Q: Which surface of the DUF424 domain-containing protein from Halarchaeum does this 93-residue minibinder cover, and how does it hold on? The two starting sequences are below.
Target: MSVRLTERRTDRGLLVAAADTGIVGETYDNGTVSVTVEASFYGDADAETTADELTESLGRASVANLVGDVAVTTAVDAGYVDEATVVDLGGVPHAQYLRM
Starting binder: QKVKIILEVEEEIVEELLNIFKKIAEKFKDKGEKIIVKREDKNHISVEPDKKNIAYHAVLQVIIDYWHGGADGSGGDSKKVIKKIKKFVDSIR

Modelled complex:
Amino acid sequence: MSVRLTERRTDRGLLVAAADTGIVGETYDNGTVSVTVEASFYGDADAETTADELTESLGRASVANLVGDVAVTTAVDAGYVDEATVVDLGGVPHAQYLRM
Amino acid sequence: QKVKIILEVEEEIVEELLNIFKKIAEKFKDKGEKIIVKREDKNHISVEPDKKNIAYHAVLQVIIDYWHGGADGSGGDSKKVIKKIKKFVDSIR
Repeated sequence: MSVRLTERRTDRGLLVAAADTGIVGETYDNGTVSVTVEASFYGDADAETTADELTESLGRASVANLVGDVAVTTAVDAGYVDEATVVDLGGVPHAQYLRM
Repeated sequence: QKVKIILEVEEEIVEELLNIFKKIAEKFKDKGEKIIVKREDKNHISVEPDKKNIAYHAVLQVIIDYWHGGADGSGGDSKKVIKKIKKFVDSIR
């Protein structure tokens, strides 16, 4: 399965945003927080790529924002995200990590 | 799993961003989460959430939105960044 992946260089390091291709454009809400999976942040069709490319990108990331089963599982399996910090957004996982 | 996150912030907006983190702490206090928020100096804010709590997620979302706004070449306007962040925090239930 594919993900959309965007890398942004910031003053503080590399920001990686990734989401499962199939959920881009959707809004998810778990009663406490609501997240819209915006293409302007996670990537449009030109940003479509593979879980392997996401793994490599995460290795360079100072901060990451990940939405969807493929994106989040990729990060957990690679050791970048602690599964205990994954938030359920009403059926879709959301994970963020910060390299200090 | 308490963590301490130290964020470097432009002096011109540090108080606004500090108040945003304090609002997160206030919203989650009624849910039983204690989040320590301090201004460490003129350019640094510290935020101390628990990694197992949804408040940690909200804190990281603000940080990421702040970093994203700084990376946006067309929109590097801090008032747009702060407005977006306030909308997110105001929406927290």

A: It covers a surface made mostly of β-strands and the loops beside them. The target offers greasy patches (Leu15, Val33, Phe41, Val63, Val87, Leu98), polar strand residues (His94, Gln96) and a charged stretch from Arg8 to Arg12. The binder's second helix does most of the work: its His57 bonds to target His94 and Gln96, its Ile64 lies against Phe41, Val63 and Gln96, and its Trp67 meets Arg12, Val63 and Leu98. Binder Ile5, Phe28 and Arg93 add contacts around the edge. Nothing here has been tested at the bench: the structures and the effects on binding are all a model's predictions.

Q: Take E8I, on the first strand, together with H68L, on the second helix. Following both substitutions, how does the binder compare with the parent in predicted binding?

A: It is predicted to bind worse, so the parent stays. In the parent, the backbone of binder Glu8 hydrogen-bonds to target Arg12, and His68 hydrogen-bonds to Arg8 while resting on Arg8 and Phe41. Ile8 hardly meets Arg12, and Leu68 swaps Arg8 for Leu15. Binder Ile5 also loses Leu98. The likely cost is lost polar bonding, though the pair can't be split into separate effects.

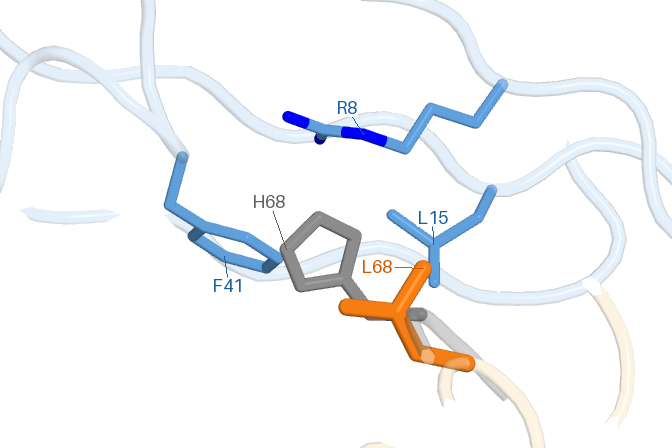
H68L in close-up, with the old side chain gray, the new one orange, and target residues Arg8, Leu15 and Phe41 blue. Dashes in these pictures mark polar contacts in a single prediction; the text counts only contacts that most of the models share.

Q: Lys51 sits in the loop before the second helix. Does predicted binding survive K51R intact?

A: Yes, the model expects it to hold about level, and the parent is kept. Lys51 rests against target Thr85. Arg51 does the same and adds a salt bridge with target Asp82. Both side chains are long and positively charged, which probably explains why so little changes; the extra salt bridge brings no clear predicted gain.

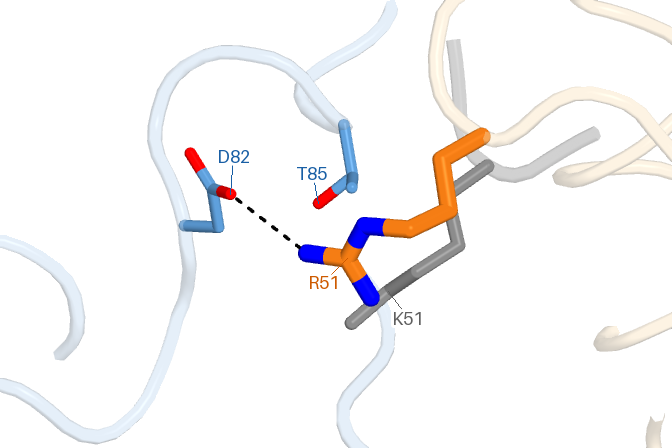
K51R in close-up, with target residues Asp82 and Thr85.

Q: What happens to predicted affinity when W67L is introduced in the second helix?

A: Predicted affinity rises, and the W67L variant becomes the parent. Trp67 lies against target Arg12, Val63 and Leu98. Leu67 keeps Arg12 and Val63, gives up Leu98 and gains Thr10. Binder Ile63 now covers Leu98, and the backbone bond to Arg12 passes from binder Glu8 to Ile6. A plausible reason is that the smaller greasy side chain lets its neighbors settle closer.

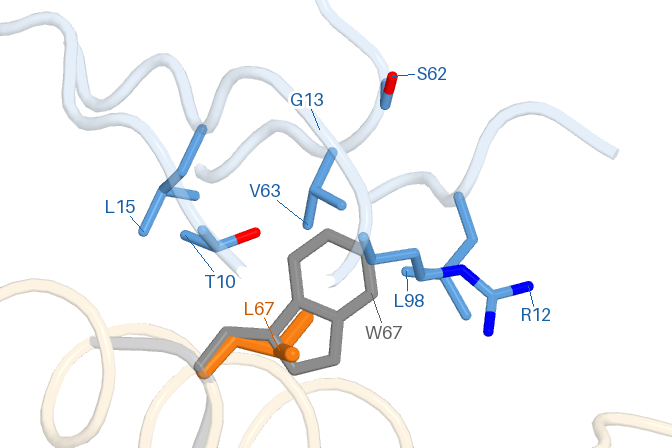
W67L in close-up, with target residues that include Thr10, Arg12, Val63 and Leu98.

Q: Next come F28Y on the first helix and Y56F on the second. Do they undermine what the parent is predicted to do well?

A: Yes, badly: predicted binding is far worse, and the parent stays. Binder Phe28 sits against target Thr32, and Tyr56 against Thr85. Tyr28 and Phe56 each keep only a faint contact with those residues. Elsewhere, binder Ile6 loses its backbone bond to Arg12 and Ile63 loses Leu98. The drop goes with a general loosening, but the pair doesn't show which substitution drives it.

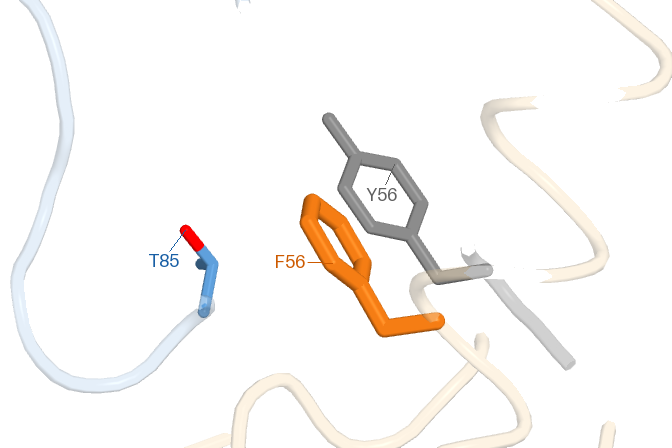
Y56F in close-up, with target residue Thr85.

Q: Do L60V and I64L, one helical turn apart, improve predicted binding?

A: No, they are predicted to make it far worse, and the parent stays. Binder Leu60 touches target Gln96, Tyr97 and Leu98; Val60 keeps only Gln96. Leu64 holds Leu15, Val63, Asn65 and Gln96 but loses the Phe41 that Ile64 reaches. Binder Ile63 also leaves Leu98. Binder Gln61 gains a hydrogen bond to Asn65, which evidently doesn't compensate in the model. How much each substitution contributes is unknown.

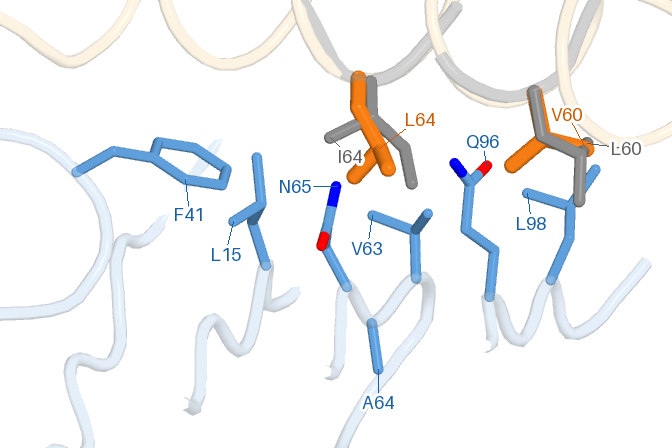
L60V and I64L in close-up, with target residues that include Phe41, Val63, Gln96 and Leu98.

Q: Is the Q61N variant predicted to bind the target more or less avidly than the parent?

A: Less avidly, by the model's estimate, so the parent is kept. Binder Gln61, on the second helix, lightly brushes target Asn65, His94 and Gln96. Asn61 brushes only Gln96. The chemistry is the same but the side chain is shorter, and that lost reach is the probable reason.

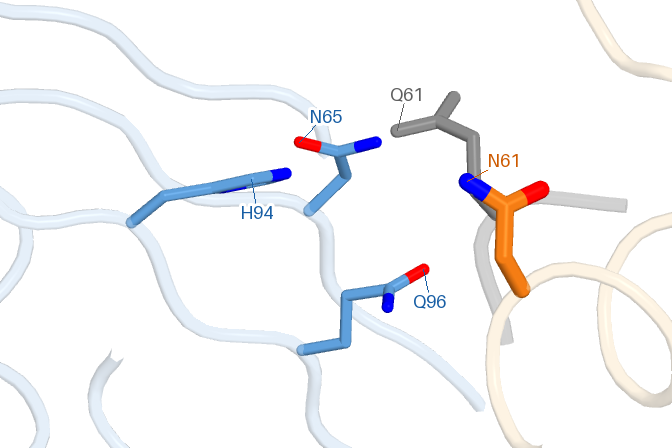
Q61N in close-up, with target residues Asn65, His94 and Gln96.

Q: Position 60 again, now changed alone. Following L60Q, how does the binder compare with the parent in predicted binding?

A: It is predicted to bind better, and L60Q joins W67L in the parent. Gln60 gives up Leu60's contacts with target Tyr97 and Leu98, but stays against Gln96 and hydrogen-bonds to it. Binder Lys51 also forms a salt bridge with Asp82, and Ile54 reaches Val87. Some contacts go, including the backbone bond from binder Ile6 to Arg12. The likely gain is a polar partner for a polar stretch of strand.

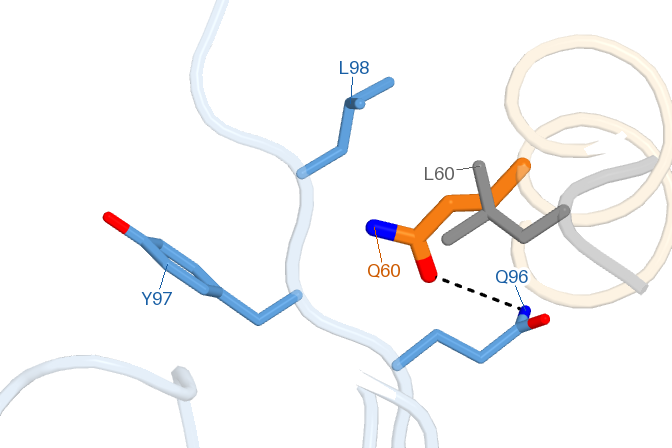
L60Q in close-up, with target residues Gln96, Tyr97 and Leu98.

Q: Does predicted binding survive Q60R intact?

A: No, it weakens greatly in the model, and Gln60 stays. Arg60 still lies against target Gln96 but no longer hydrogen-bonds to it. Binder His57 and Gln61 pick up hydrogen bonds to His94 and Gln96, while Lys51 leaves Asp82 and Leu67 leaves Leu98. Arginine is longer and charged, so it probably fits poorly where neutral glutamine does well.

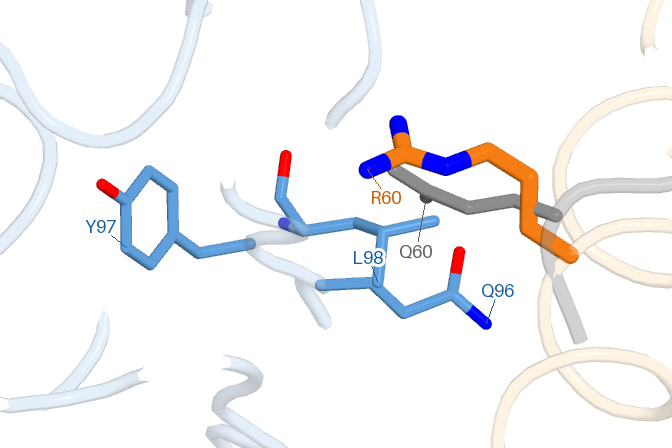
Q60R in close-up, with target residues Gln96, Tyr97 and Leu98.

Q: G70K is near the end of the second helix and F88Y is on the third. What happens to predicted affinity when both are introduced?

A: Predicted affinity rises, and both substitutions enter the parent. Gly70 has no lasting target contact, whereas Lys70 forms a salt bridge with target Asp11. Phe88 has none either, and Tyr88 only grazes Val33 and Ser34. The binder shifts on the target: its Ile5 gains Leu98, Ile6 regains its backbone bond to Arg12, and Lys52 takes over Thr85 from Lys51, which also loses Asp82. The opposite charges at Lys70 and Asp11 are a reasonable explanation, but the pair leaves the credit shared.

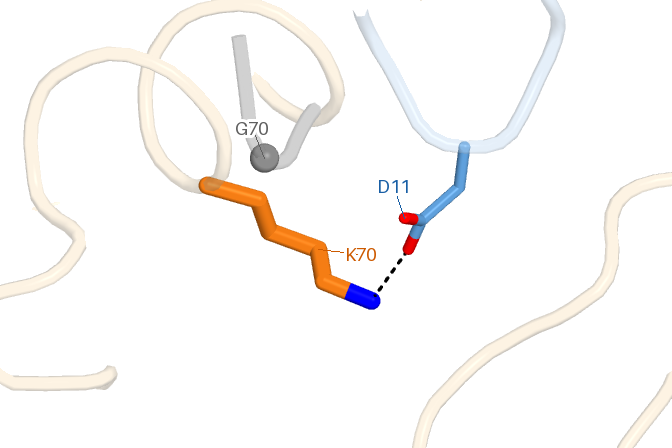
G70K in close-up, with target residue Asp11.

Q: Does the pair K52Y, in the loop, and I63P, in the second helix, undermine what the parent is predicted to do well?

A: Yes, severely: the model puts binding far below the parent, which stays. Tyr52 still rests on target Thr85, as Lys52 does, and Pro63 still meets Leu98, as Ile63 does. The damage shows elsewhere: binder Ile5 loses Leu98, Gln60 loses its hydrogen bond to the backbone of Gln96, and Ile64 loses Leu15. Proline tends to disrupt helices, which makes I63P the likelier culprit, though nothing here isolates it.

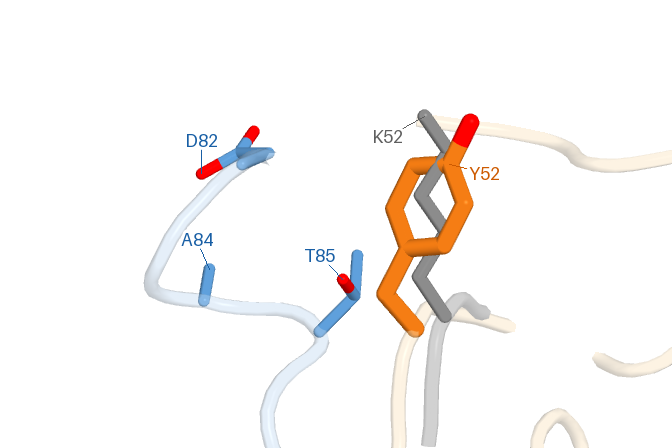
K52Y in close-up, with target residues Asp82, Ala84 and Thr85.

Q: Do I54R and L67E, both on the second helix, improve predicted binding?

A: No, they are predicted to make it far worse, and the parent stays. Ile54 sits against target Val33, and Leu67 against Thr10, Arg12 and Val63. Arg54 and Glu67 have no lasting target contact, and the binder is modelled in a different position altogether. Two charges replacing greasy side chains probably cost the binder its footing, but their shares can't be told apart.

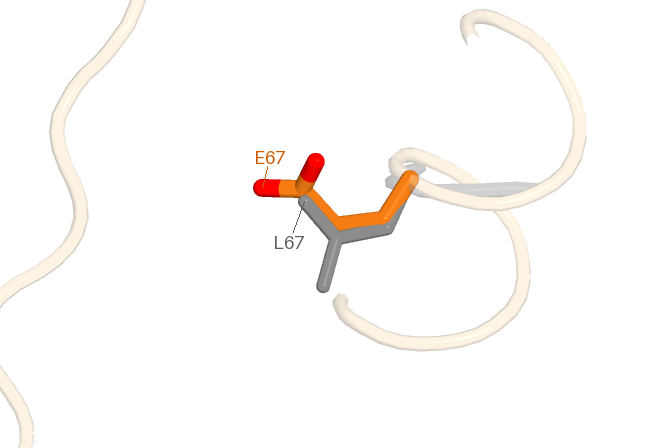
L67E in close-up, with the old binder laid onto the new pose and no target residue close enough to be drawn.

Q: F28Q and K70V come together. Is this variant predicted to bind more or less avidly than the parent?

A: Far less avidly, according to the model, so the parent stays. In the parent, binder Phe28 covers target Thr32 and Lys70 pairs with Asp11. For the variant, the model can't place the binder reliably, so there are no new contacts to interpret. Valine can't make Lys70's salt bridge and glutamine isn't aromatic, but which loss matters more is open.

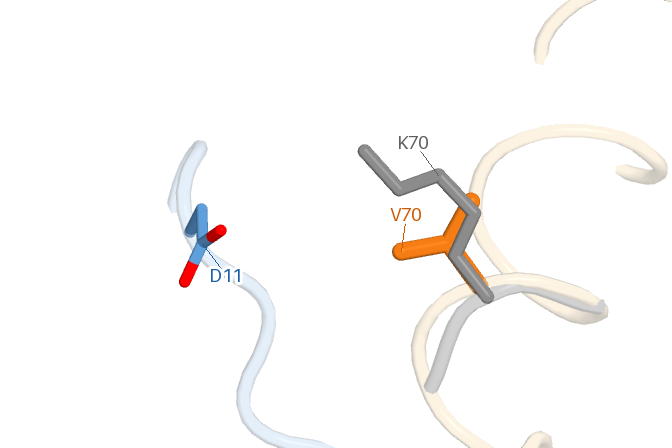
K70V in close-up, with target residue Asp11.

Q: Following K70R alone, how does the binder compare with the parent in predicted binding?

A: The two are predicted to bind comparably, and Lys70 is retained. Arg70 forms the same salt bridge with target Asp11. The shared positive charge is the simplest explanation for the even result.

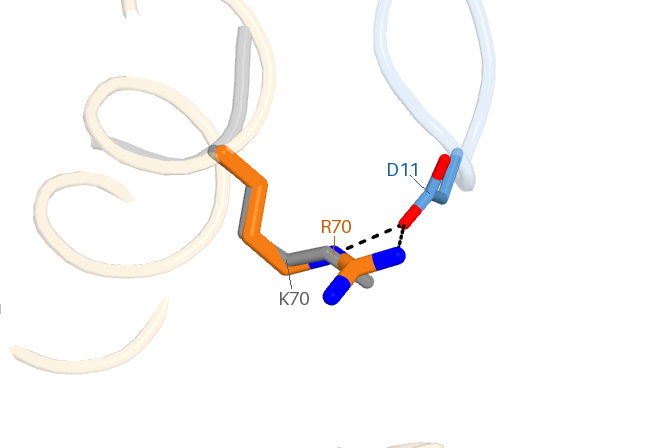
K70R in close-up, with target residue Asp11.

Q: Does predicted binding survive Y56L intact?

A: No, it is expected to weaken, and Tyr56 stays. In the parent, this second-helix tyrosine only grazes target Thr85. Leu56 doesn't reach it steadily, and binder Lys52 loses Thr85 too. The larger, aromatic tyrosine may help hold this edge in place, though so light a contact explains the drop only partly.

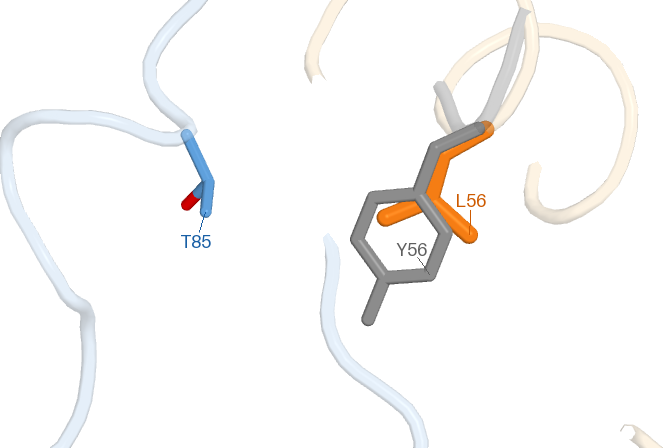
Y56L in close-up, with target residue Thr85.

Q: What happens to predicted affinity when K84Y, on the third helix, and I92N, in the loop near the binder's C-terminus, are introduced?

A: Predicted affinity falls sharply, and the parent stays. Lys84 has no lasting target contact, while Ile92 lies against target Val33. The variant has no dependable modelled position, so its contacts can't be read. Putting polar asparagine where isoleucine meets a greasy valine is a possible cause, but K84Y can't be ruled out.

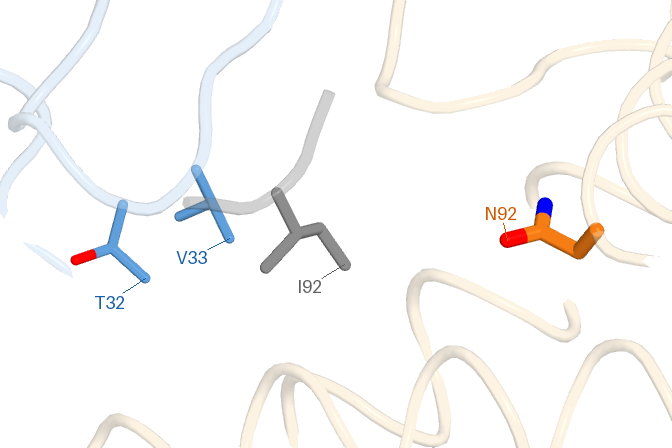
I92N in close-up, with the variant laid onto the earlier design's pose and target residues Thr32 and Val33.

Q: Consider I54L with H68A, both on the second helix. Do they undermine what the parent is predicted to do well?

A: No, they build on it: binding is predicted to improve, and both substitutions enter the parent. Ile54 meets target Val33 alone; Leu54 meets Thr32, Val33 and Val87. Ala68 gives up His68's hydrogen bond to Arg8 but still touches Arg8 and Phe41. Binder Ala71 gains Arg8, while Arg93 loses a hydrogen bond to the backbone of Gly31. The wider greasy contact of Leu54 is a likely contributor, but the two substitutions aren't separated.

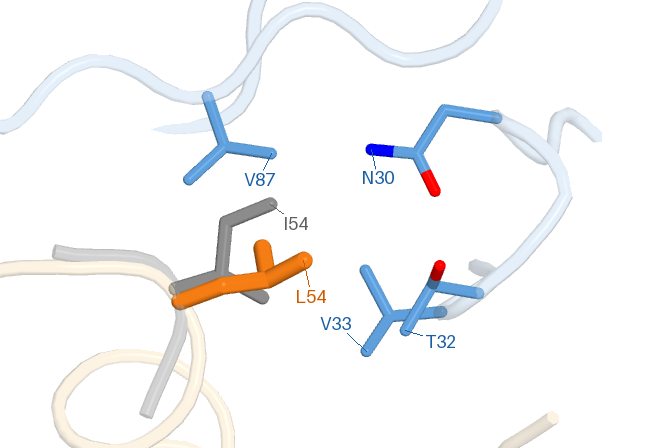
I54L in close-up, with target residues Asn30, Thr32, Val33 and Val87.

Q: Does A71S, near the end of the second helix, improve predicted binding?

A: No, it's predicted to be roughly neutral, and Ala71 is kept. Ser71 still lies against target Arg8 and adds a hydrogen bond to the backbone of Arg9. Binder Arg93 gains a salt bridge with Asp29 and regains its hydrogen bond to the backbone of Gly31, while Leu54 loses Val33. The gains and the loss may offset each other.

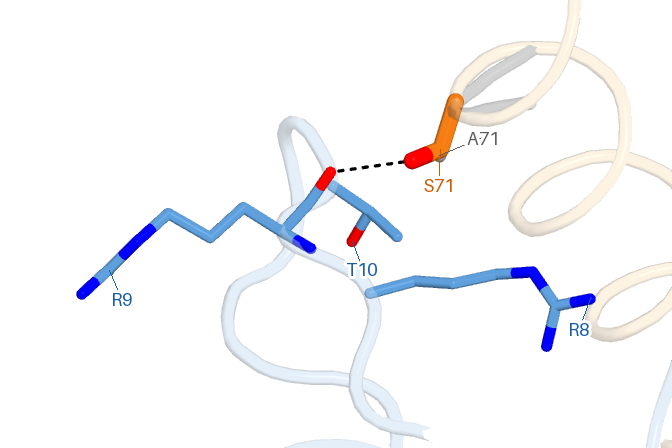
A71S in close-up, with target residues Arg8, Arg9 and Thr10.

Q: Which design is the overall best, and how does it compare with the start?

A: It is the parent that carries W67L, L60Q, G70K, F88Y, I54L and H68A. Its predicted binding is far better than the starting design's, and its interface is modelled with confidence.
Best binder: QKVKIILEVEEEIVEELLNIFKKIAEKFKDKGEKIIVKREDKNHISVEPDKKNLAYHAVQQVIIDYLAGKADGSGGDSKKVIKKIKKYVDSIR

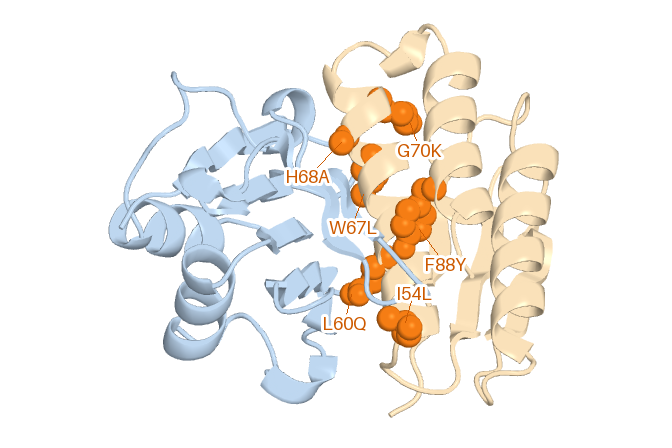
The whole final complex, with the target pale blue, the binder pale orange, and the side chains that differ from the start shown as orange spheres.

Q: What, then, does this target want from a binder?

A: The predictions favor a second helix whose side chains match the surface beneath them. Position 67 wants a medium-sized greasy residue near target Thr10, Arg12 and Val63: leucine is favored over tryptophan, and glutamate appears in a variant that fares far worse. Position 54 seems to want a greasy residue too, with leucine reaching Thr32, Val33 and Val87, though it was only ever changed alongside another position.

Position 60 wants a neutral polar side chain that can bond to Gln96. Glutamine is favored over leucine, and arginine is strongly disfavored. Glutamine is also preferred to the shorter asparagine at 61. Position 70 suits a positive charge facing Asp11, and lysine and arginine look interchangeable there.

Position 56 favors tyrosine over leucine. Phenylalanine at 28 looks worth keeping, since both variants that replace it fall far behind, but each also changes another position. Small alanine is tolerated at 68 in the best design, and serine does as well as alanine at 71.

The predictions advise against charge on the greasy contacts and, more tentatively, against proline within the helix. They also caution against counting contacts: several variants gain hydrogen bonds or a salt bridge without any predicted improvement in binding.